The most distinctive feature of this site is a glutamate on a helix, with an arginine close by in sequence and a ring of histidines, lysine and proline around it. An antibody settling here must answer both charges and still find greasy surface to rest on. The target was a (2Fe-2S) ferredoxin domain-containing protein from an unclassified Microcoleus, and the binder was an antibody Fv, a paired heavy and light variable domain. Everything below is computed: no antibody here was made or tested, and both the structures and the effects on binding are predictions.

Target sequence: MKIIESSRRVLVCQNRTCRKQNAAKVLTTFQQLSGAEFEVVASSCLGQCGNGPMVLVLPEEVWYSGVSAEEVVAITDRHLRGGKPIEAMLYRKFHRHSVGAVPPNPPADV

Starting antibody, heavy and light chains: VH: QVQLVESGGGVVQPGGSLRLSCAASGFTFSDYDMHWVRQVPGKGLEWVAIIWDYLDKQYYADSVQGRFTISRDNSKKTLFLRMNSLRAEDTAVYYCAKVSYYGAASDYWGQGTLVTVSS VL: DIQMTQSPSTLSASVGDRVTITCRASQGVFSYLAWYQQKPGKAPKLLIYKASNLESGVPSRFSGSGSGTEFTLTITSLQPEDFATYYCQQLTWGYTFGQGTKVEIK

Backbone model:
Amino acid sequence: MKIIESSRRVLVCQNRTCRKQNAAKVLTTFQQLSGAEFEVVASSCLGQCGNGPMVLVLPEEVWYSGVSAEEVVAITDRHLRGGKPIEAMLYRKFHRHSVGAVPPNPPADV
Amino acid sequence: QVQLVESGGGVVQPGGSLRLSCAASGFTFSDYDMHWVRQVPGKGLEWVAIIWDYLDKQYYADSVQGRFTISRDNSKKTLFLRMNSLRAEDTAVYYCAKVSYYGAASDYWGQGTLVTVSS
Amino acid sequence: DIQMTQSPSTLSASVGDRVTITCRASQGVFSYLAWYQQKPGKAPKLLIYKASNLESGVPSRFSGSGSGTEFTLTITSLQPEDFATYYCQQLTWGYTFGQGTKVEIK
């Protein structure tokens, strides 16, 4: 059996700004839905304050912005279990070849 | 002005192959995800495929998975759809469509190219 | 797969009428829904994105509302150029279109 939890990690920003936008509920909702398919990580600042709650899926490097707790179910079912990111929810700043829009590295503790 | 111009449609026998092209201009092609959408004459719209700009990901409708391949050449600002193992139900006008800046919805469409699969 | 059902399939209306078209999703799509207009022989044109946002250049007589499973496109004073077929498209669980609503002159 492959180590499934090491193949995908879901980082949920818990920085003060994201938590004011309900990121704590987003984190706990991912944790409630998690299984062997992915590991949920409470993350420090992802560098995108004001666009939260920010969610980063690794190793794919898929960024979601403005994630609500109710949307977590859709991300889990379609993307994390089904392998198909929800294109409508992407943080476009980091999903575009535009010059100067380089995603930050994930925090060192993840 | 954003323009999308499809080409490569025509008549082909069942089991045959075609390659559609979509020439893009008036926007930074490499910044946008692109769709193919088809429409049987007189019928509704059916999504076919998407290609992302950044992570080189492609996704397909179940009805075409394994038979169709979406691709792009950013240097030539061209989107492609290679269609293999064509069936009568693939007969349709094929549109290319640009995803809007803010996501998923298609803000610009080409005029379409007709593919007819007939014995 | 998610089903998108539009109502009505066809409606007849006069210039100046208020027209309402509904779109129902078989499961919730939040607000990730678009509306398109298509005239015969032409490509679709985007009207509304994210359920209620008017695309640039679209007349203000068009509006969208709804979330979850129920969505409405409204034309508050129908004009001659609005006789067309209208499609909804969900954008959460793929890219499924509704079957279309044809708006005809009465």

Residues are numbered sequentially along each chain. The glutamate is target Glu87 and the arginine target Arg92. In the starting model, heavy Asp33 lay against Glu87, a like charge, while forming a salt bridge with Arg92. Heavy Trp52 covered target Pro85, Glu87 and Leu90, and heavy Asp31 and Tyr54 reached the histidines. The light chain held the neighbouring helix, with Phe30 on target Glu70, Glu71 and Ala74, Tyr32 bonded to Glu71, and Trp93 on Ala74 and Arg78. Each step below was compared with the best design so far, called the baseline.

## Step 1: light Thr92→Leu

The short version for light Thr92→Leu: binding was predicted to be much worse, and the baseline stayed as it was. Light Thr92 sits in CDR-L3, beside Trp93, and made only slight contact with target Ala74, Arg78 and Ile86. With leucine there, the model no longer gave a reliable placement of the antibody, so no new contacts can be read. Leucine is bulkier than threonine, and the extra size may not have fitted.

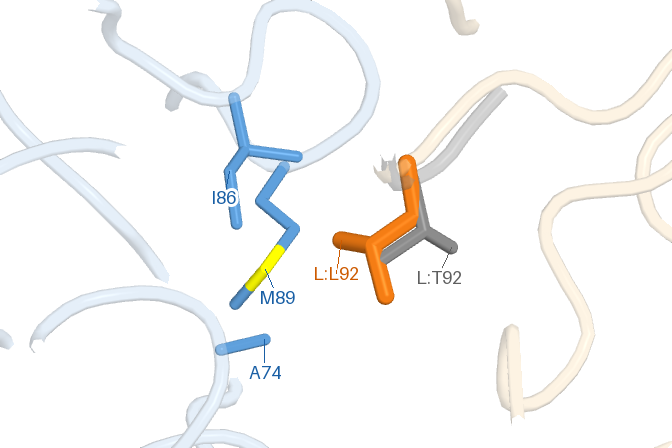
Light Thr92→Leu laid onto the earlier design's pose, with the old side chain in gray, the new one in orange, and target Ala74, Ile86 and Met89 in blue. These views use one predicted model apiece and draw its polar contacts as dashes; the text follows the consensus of the predictions, so the two can differ.

## Step 2: heavy Lys57→Phe, light Glu55→Gln, light Thr92→Val

Relative to the baseline, these three mutations together were predicted to make the interaction with the target stronger, and the triple mutant became the new baseline. In CDR-H2, heavy Lys57 had no steady partner, whereas Phe57 lay against target Pro85. In CDR-L3, light Val92 gained contact with target Met89. Light residue 55, in CDR-L2, touched nothing steadily before or after. Heavy Tyr54 also picked up target Phe94, and light Phe30 picked up Met89. The new nonpolar contacts probably helped, but the mutations came as a set and none can be credited alone. Valine is smaller than the leucine of step 1, which fits the idea that size matters at light position 92.

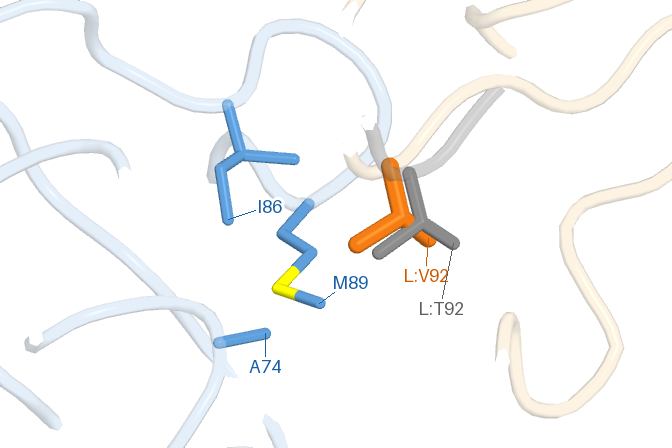
Light Thr92→Val, with target Ala74, Ile86 and Met89.

## Step 3: heavy Ala104→His

Should the binder carry heavy Ala104→His, its affinity for the target was expected to fall, so the mutation was not kept. Heavy Ala104, in CDR-H3, rested on target Ala88 and made a backbone hydrogen bond to Glu87. His104 appeared to do more: its side chain hydrogen-bonded to Glu87, both backbone and side chain, and touched Ala88 and Arg92. Heavy Tyr101 lost its backbone hydrogen bond to target Arg96 but gained contact with Arg92. The contact list therefore does not explain the decline. One possibility is that the larger imidazole crowded a place suited to a small residue.

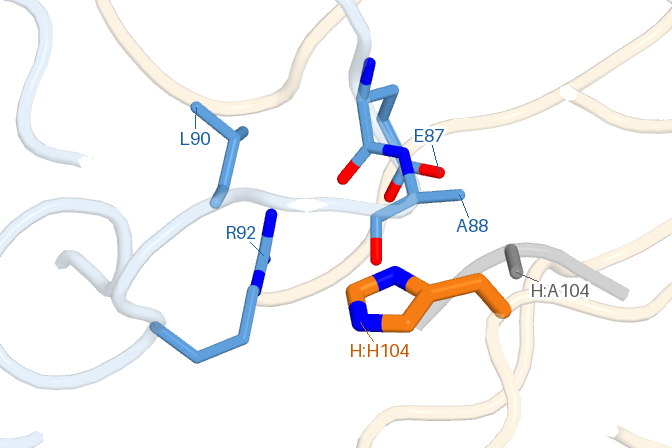
Heavy Ala104→His, with target Glu87, Ala88, Leu90 and Arg92.

## Step 4: light Trp93→Glu

With light Trp93→Glu in the binder, affinity for the target was predicted to fall sharply, and the baseline was unchanged. Light Trp93, in CDR-L3, had spread over target Ala74, Asp77 and Arg78. The glutamate variant had no dependable modelled pose, so its own contacts are unknown. The likeliest reason is the loss of a broad aromatic surface that a small, charged side chain cannot replace.

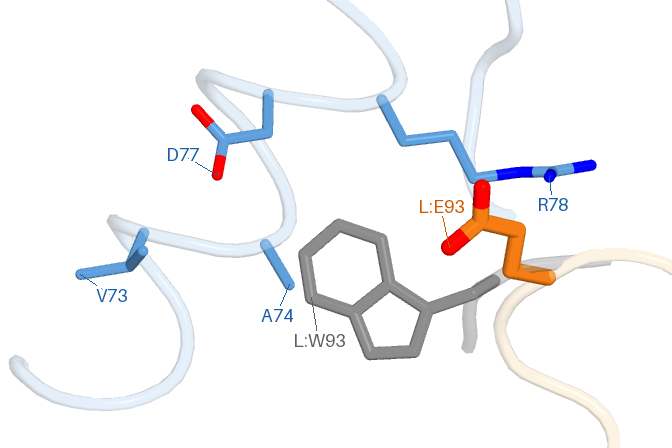
Light Trp93→Glu, with target Val73, Ala74, Asp77 and Arg78.

## Step 5: heavy Tyr59→Glu

The short version for heavy Tyr59→Glu: binding was predicted to be better, and the mutation was carried forward into a new baseline. Heavy Tyr59, at the far end of CDR-H2, had lain against target Lys84. Glu59 kept that contact and added a salt bridge with target Arg78. Nearby, heavy Phe57 also came to rest on Lys84, while heavy Tyr54 let go of Phe94. An acid facing two basic target residues is a natural match of charge, and this probably accounts for the gain.

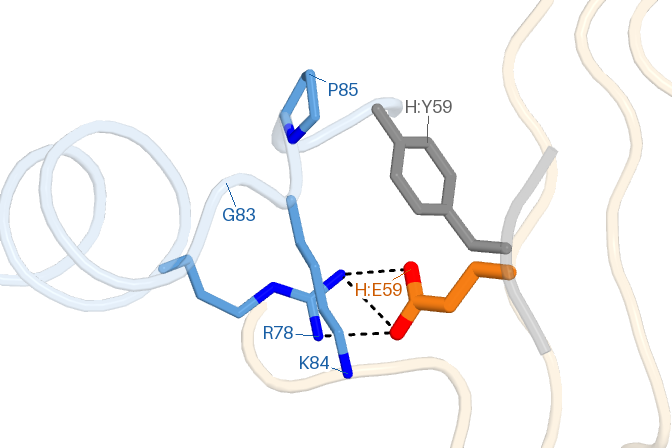
Heavy Tyr59→Glu, with target Arg78, Gly83, Lys84 and Pro85.

## Step 6: heavy Ile50→Tyr, heavy Val99→Arg, light Trp93→Gln

Relative to the baseline, this trio was predicted to make the interaction with the target much weaker, and it was dropped. Heavy Ile50 (CDR-H2) and Val99 (CDR-H3) each only grazed target Glu87, whereas light Trp93 covered Ala74, Asp77 and Arg78. The modelled complex was again too uncertain to show what replaced them. Losing the tryptophan may have been enough, as in step 4, but the two heavy-chain mutations cannot be cleared of blame.

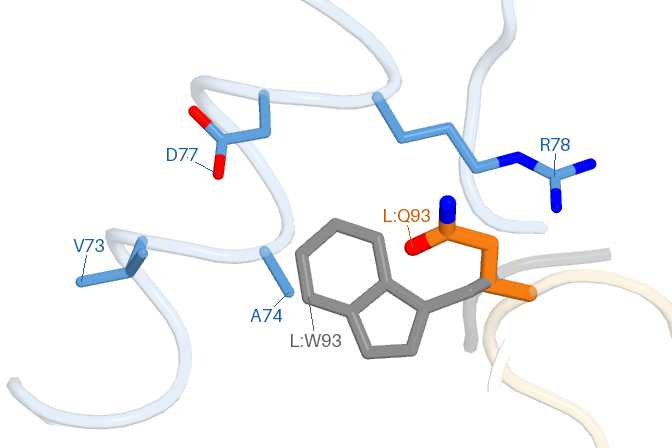
Light Trp93→Gln, with target Val73, Ala74, Asp77 and Arg78.

## Step 7: heavy Tyr102→Ser

Should the binder carry heavy Tyr102→Ser, its affinity for the target was expected to hold roughly steady, and the baseline was kept. Heavy Tyr102, in CDR-H3, only brushed target Arg92 and Arg96, and Ser102 reached neither steadily. Two neighbouring backbone hydrogen bonds also disappeared from the model, from heavy Tyr101 to Arg96 and from heavy Ala104 to Glu87. Since the prediction barely moved, the tyrosine side chain was probably contributing little.

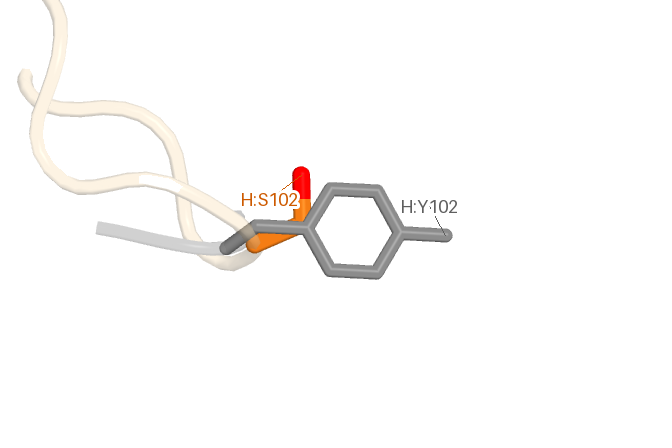
Heavy Tyr102→Ser, where no target residue is close enough to be drawn.

## Step 8: heavy Leu55→Met

With heavy Leu55→Met in the binder, affinity for the target was predicted to hold about level, and the mutation was not adopted. Heavy Leu55, in CDR-H2, had light contact with target Glu60, Val62 and His95. Met55 settled more firmly on Glu60 and Val62, while heavy Tyr54 regained Phe94 and lost His97. One flexible nonpolar side chain replaced another, so a small effect is unsurprising.

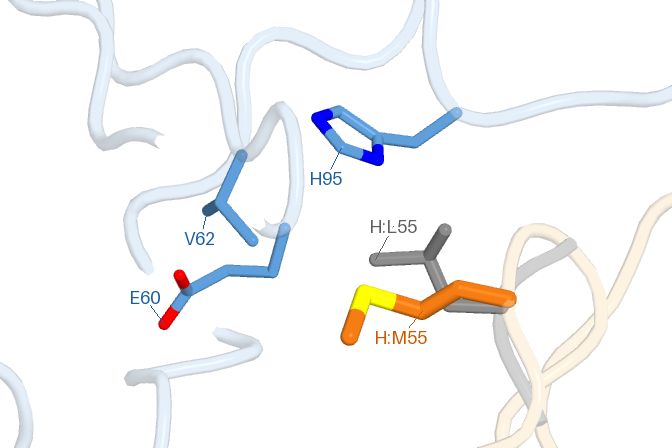
Heavy Leu55→Met, with target Glu60, Val62 and His95.

## Step 9: heavy Ile50→Ala, light Val92→Lys, light Trp93→Met

The short version for this combination: binding was predicted to be much worse, and the baseline stood. Light Val92 had made a backbone hydrogen bond to target Arg78, next to light Trp93 on Ala74, Asp77 and Arg78; heavy Ile50 had only skimmed Glu87. No trustworthy pose came back for the variant. Methionine is nonpolar but lacks tryptophan's aromatic surface, and lysine brings a positive charge near Arg78. Either could have hurt, and the set does not separate them.

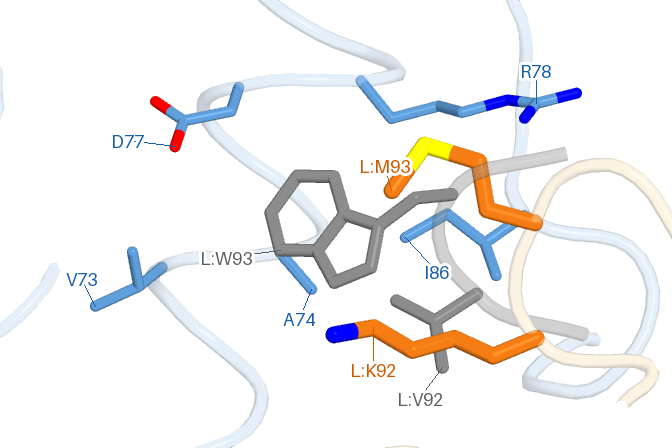
Light Trp93→Met and light Val92→Lys, with target Val73, Ala74, Asp77, Arg78 and Ile86.

## Step 10: heavy Tyr101→Ile

Relative to the baseline, heavy Tyr101→Ile was predicted to make the interaction with the target neither clearly stronger nor clearly weaker, so it was left out. Heavy Tyr101, in CDR-H3, lay on target Arg96 and made a backbone hydrogen bond to it. Ile101 kept the side-chain contact but not the hydrogen bond. The aromatic ring seems not to have been essential here.

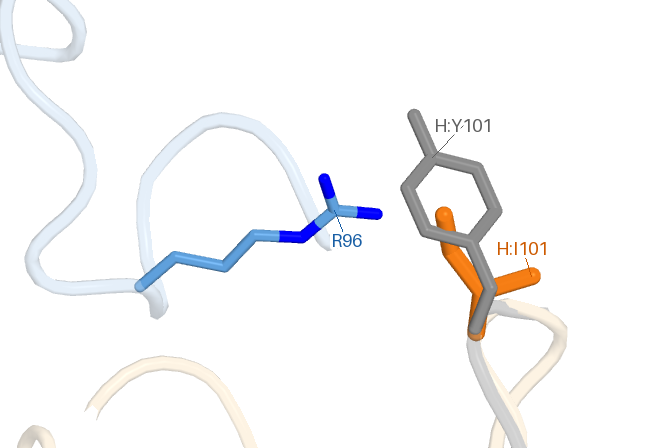
Heavy Tyr101→Ile, with target Arg96.

## Step 11: heavy Asp33→Gln, light Tyr32→Ile, light Gly94→Ile

Should the binder carry these three mutations, its affinity for the target was expected to fall a long way, and they were rejected. Heavy Gln33, in CDR-H1, removed the like charge beside target Glu87, stayed against it and hydrogen-bonded to Arg92. Light Ile32, in CDR-L1, kept Ala88 and Met89 but lost the tyrosine's hydrogen bond to Glu71. Light residue 94 barely met Arg78 either way. Heavy Phe57 lost Lys84, while heavy Ser30, Tyr32 and Gln58 gained contacts. These changes do not explain so large a drop, and no single mutation can be blamed.

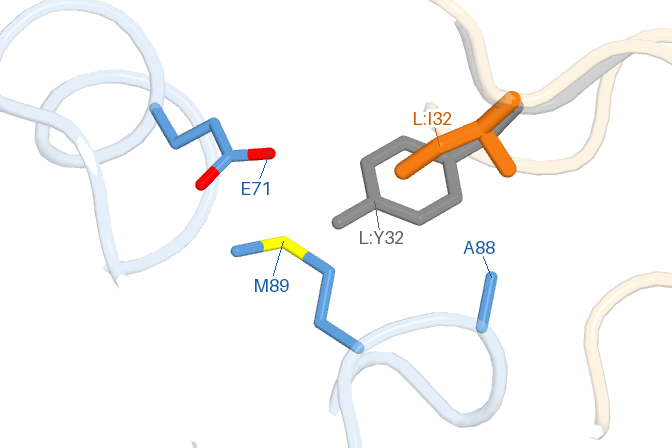
Light Tyr32→Ile, with target Glu71, Ala88 and Met89.

## Step 12: heavy Tyr101→Met

With heavy Tyr101→Met in the binder, affinity for the target was predicted to stay about the same, and the baseline did not change. The tyrosine's contact with target Arg96 and its backbone hydrogen bond gave way to faint touches on Arg92 and Arg96. As with isoleucine in step 10, a nonpolar side chain without a ring appeared to be tolerated.

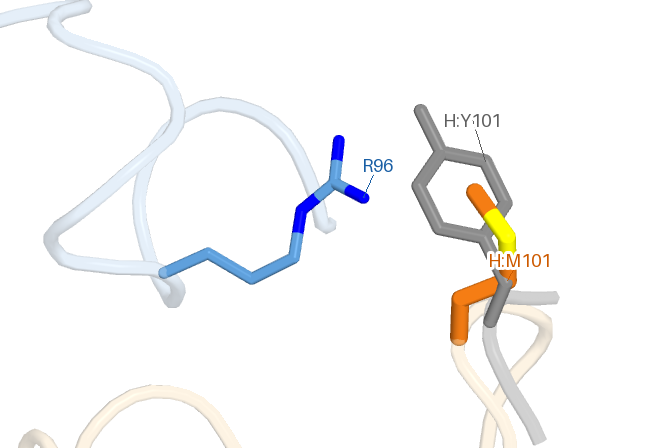
Heavy Tyr101→Met, with target Arg96.

## Step 13: heavy Ser30→Leu

The short version for heavy Ser30→Leu: no real change in binding was predicted, and serine was retained. Heavy Ser30, in CDR-H1, merely grazed target His97, and Leu30 lay against it more fully. The added nonpolar contact was probably too minor to matter.

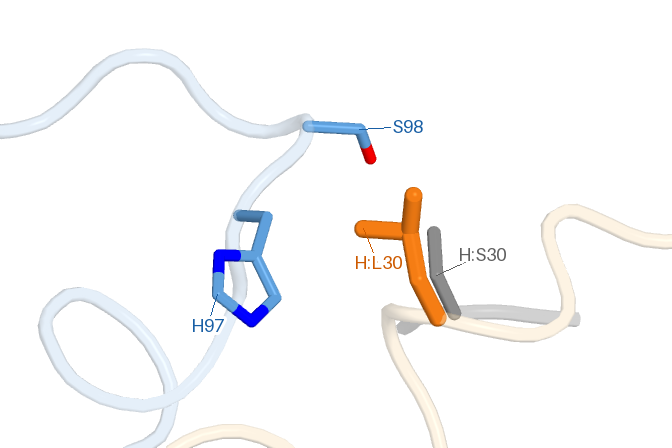
Heavy Ser30→Leu, with target His97 and Ser98.

## Step 14: heavy Ser30→Leu, heavy Tyr32→Gln, light Tyr32→Phe

Relative to the baseline, this set was predicted to leave the strength of the interaction about where it was, and it was not carried forward. Light Phe32 lost the hydrogen bond to target Glu71 but stayed on Ala88 and Met89. Heavy Gln32 gave up a weak touch on Arg96, and Leu30 only skimmed His97. Elsewhere, heavy Tyr54 exchanged His97 for a side-chain hydrogen bond to the backbone of Glu61, heavy Leu55 settled on Glu60 and Val62, and heavy Tyr101 lost its backbone hydrogen bond. Light Phe32 kept the aromatic ring, which may have made up for the missing hydroxyl, though offsetting effects within the set are possible.

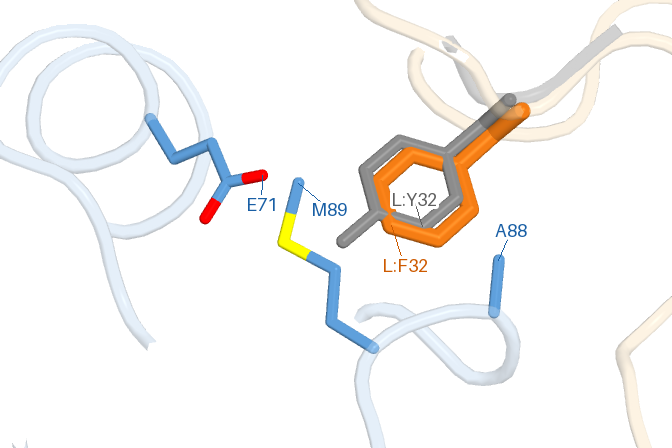
Light Tyr32→Phe, with target Glu71, Ala88 and Met89.

## Step 15: heavy Phe57→Ile

Should the binder carry heavy Phe57→Ile, its affinity for the target was expected to remain about the same, and phenylalanine stayed. Heavy Phe57 had lain on target Lys84 and Pro85; Ile57 kept only a slight touch on Pro85. The ring's extra contact seems to have been worth little by itself.

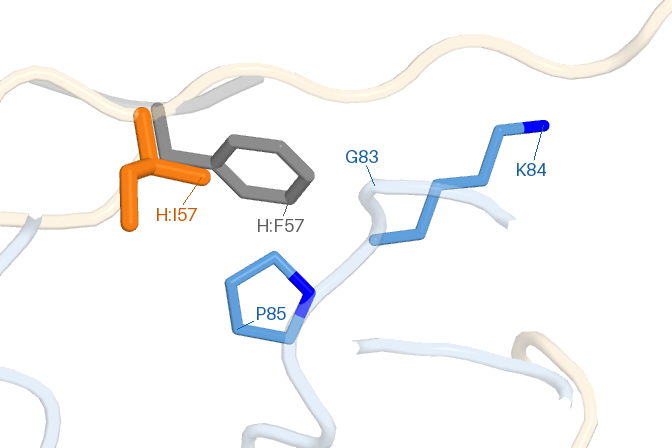
Heavy Phe57→Ile, with target Gly83, Lys84 and Pro85.

## The resulting design

The best design was the baseline set in step 5. It carried heavy Lys57→Phe and Tyr59→Glu with light Glu55→Gln and Thr92→Val, and was predicted to bind far better than the starting antibody.

Final antibody, heavy and light chains: VH: QVQLVESGGGVVQPGGSLRLSCAASGFTFSDYDMHWVRQVPGKGLEWVAIIWDYLDFQEYADSVQGRFTISRDNSKKTLFLRMNSLRAEDTAVYYCAKVSYYGAASDYWGQGTLVTVSS VL: DIQMTQSPSTLSASVGDRVTITCRASQGVFSYLAWYQQKPGKAPKLLIYKASNLQSGVPSRFSGSGSGTEFTLTITSLQPEDFATYYCQQLVWGYTFGQGTKVEIK

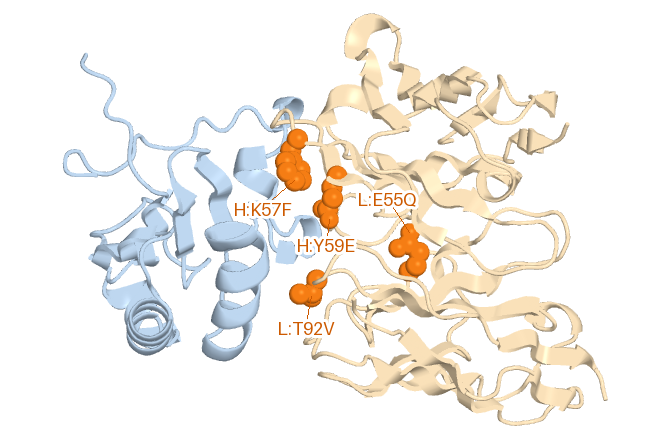
The whole final complex, with the target in pale blue, the binder in pale orange, and the side chains that differ from the start as orange spheres.

## What this target wants from a binder

The predictions favored a large aromatic side chain at light position 93, over target Ala74, Asp77 and Arg78. Glutamate alone there was strongly unfavorable, and glutamine and methionine failed in company with other mutations. Light position 92 seemed to want something compact: leucine alone was poorly tolerated, lysine appeared in a failed set, and valine belonged to a set that improved.

Heavy position 59 favored an acid, facing target Arg78 and Lys84; this was the one gain traced to a single mutation. Heavy position 104 favored a small residue near Glu87 and Ala88, since histidine was worse despite its additional contacts.

Other positions looked forgiving. Heavy 30, 55, 57, 101 and 102 each accepted a single substitution with little predicted change, so they offer room to adjust other properties. Light position 32 accepted phenylalanine within a neutral set, while isoleucine appeared in a failing one, so keeping an aromatic there is the cautious choice. Heavy positions 33, 50 and 99 changed only within failing sets and remain unresolved. Heavy Asp31, Trp52 and Tyr54 and light Phe30 carried much of the modelled contact but were never varied, so their importance is presumed.

What to avoid, on these predictions, is stripping the aromatic surface from light position 93, adding bulk at light 92 or heavy 104, and judging a mutation by its contact count alone.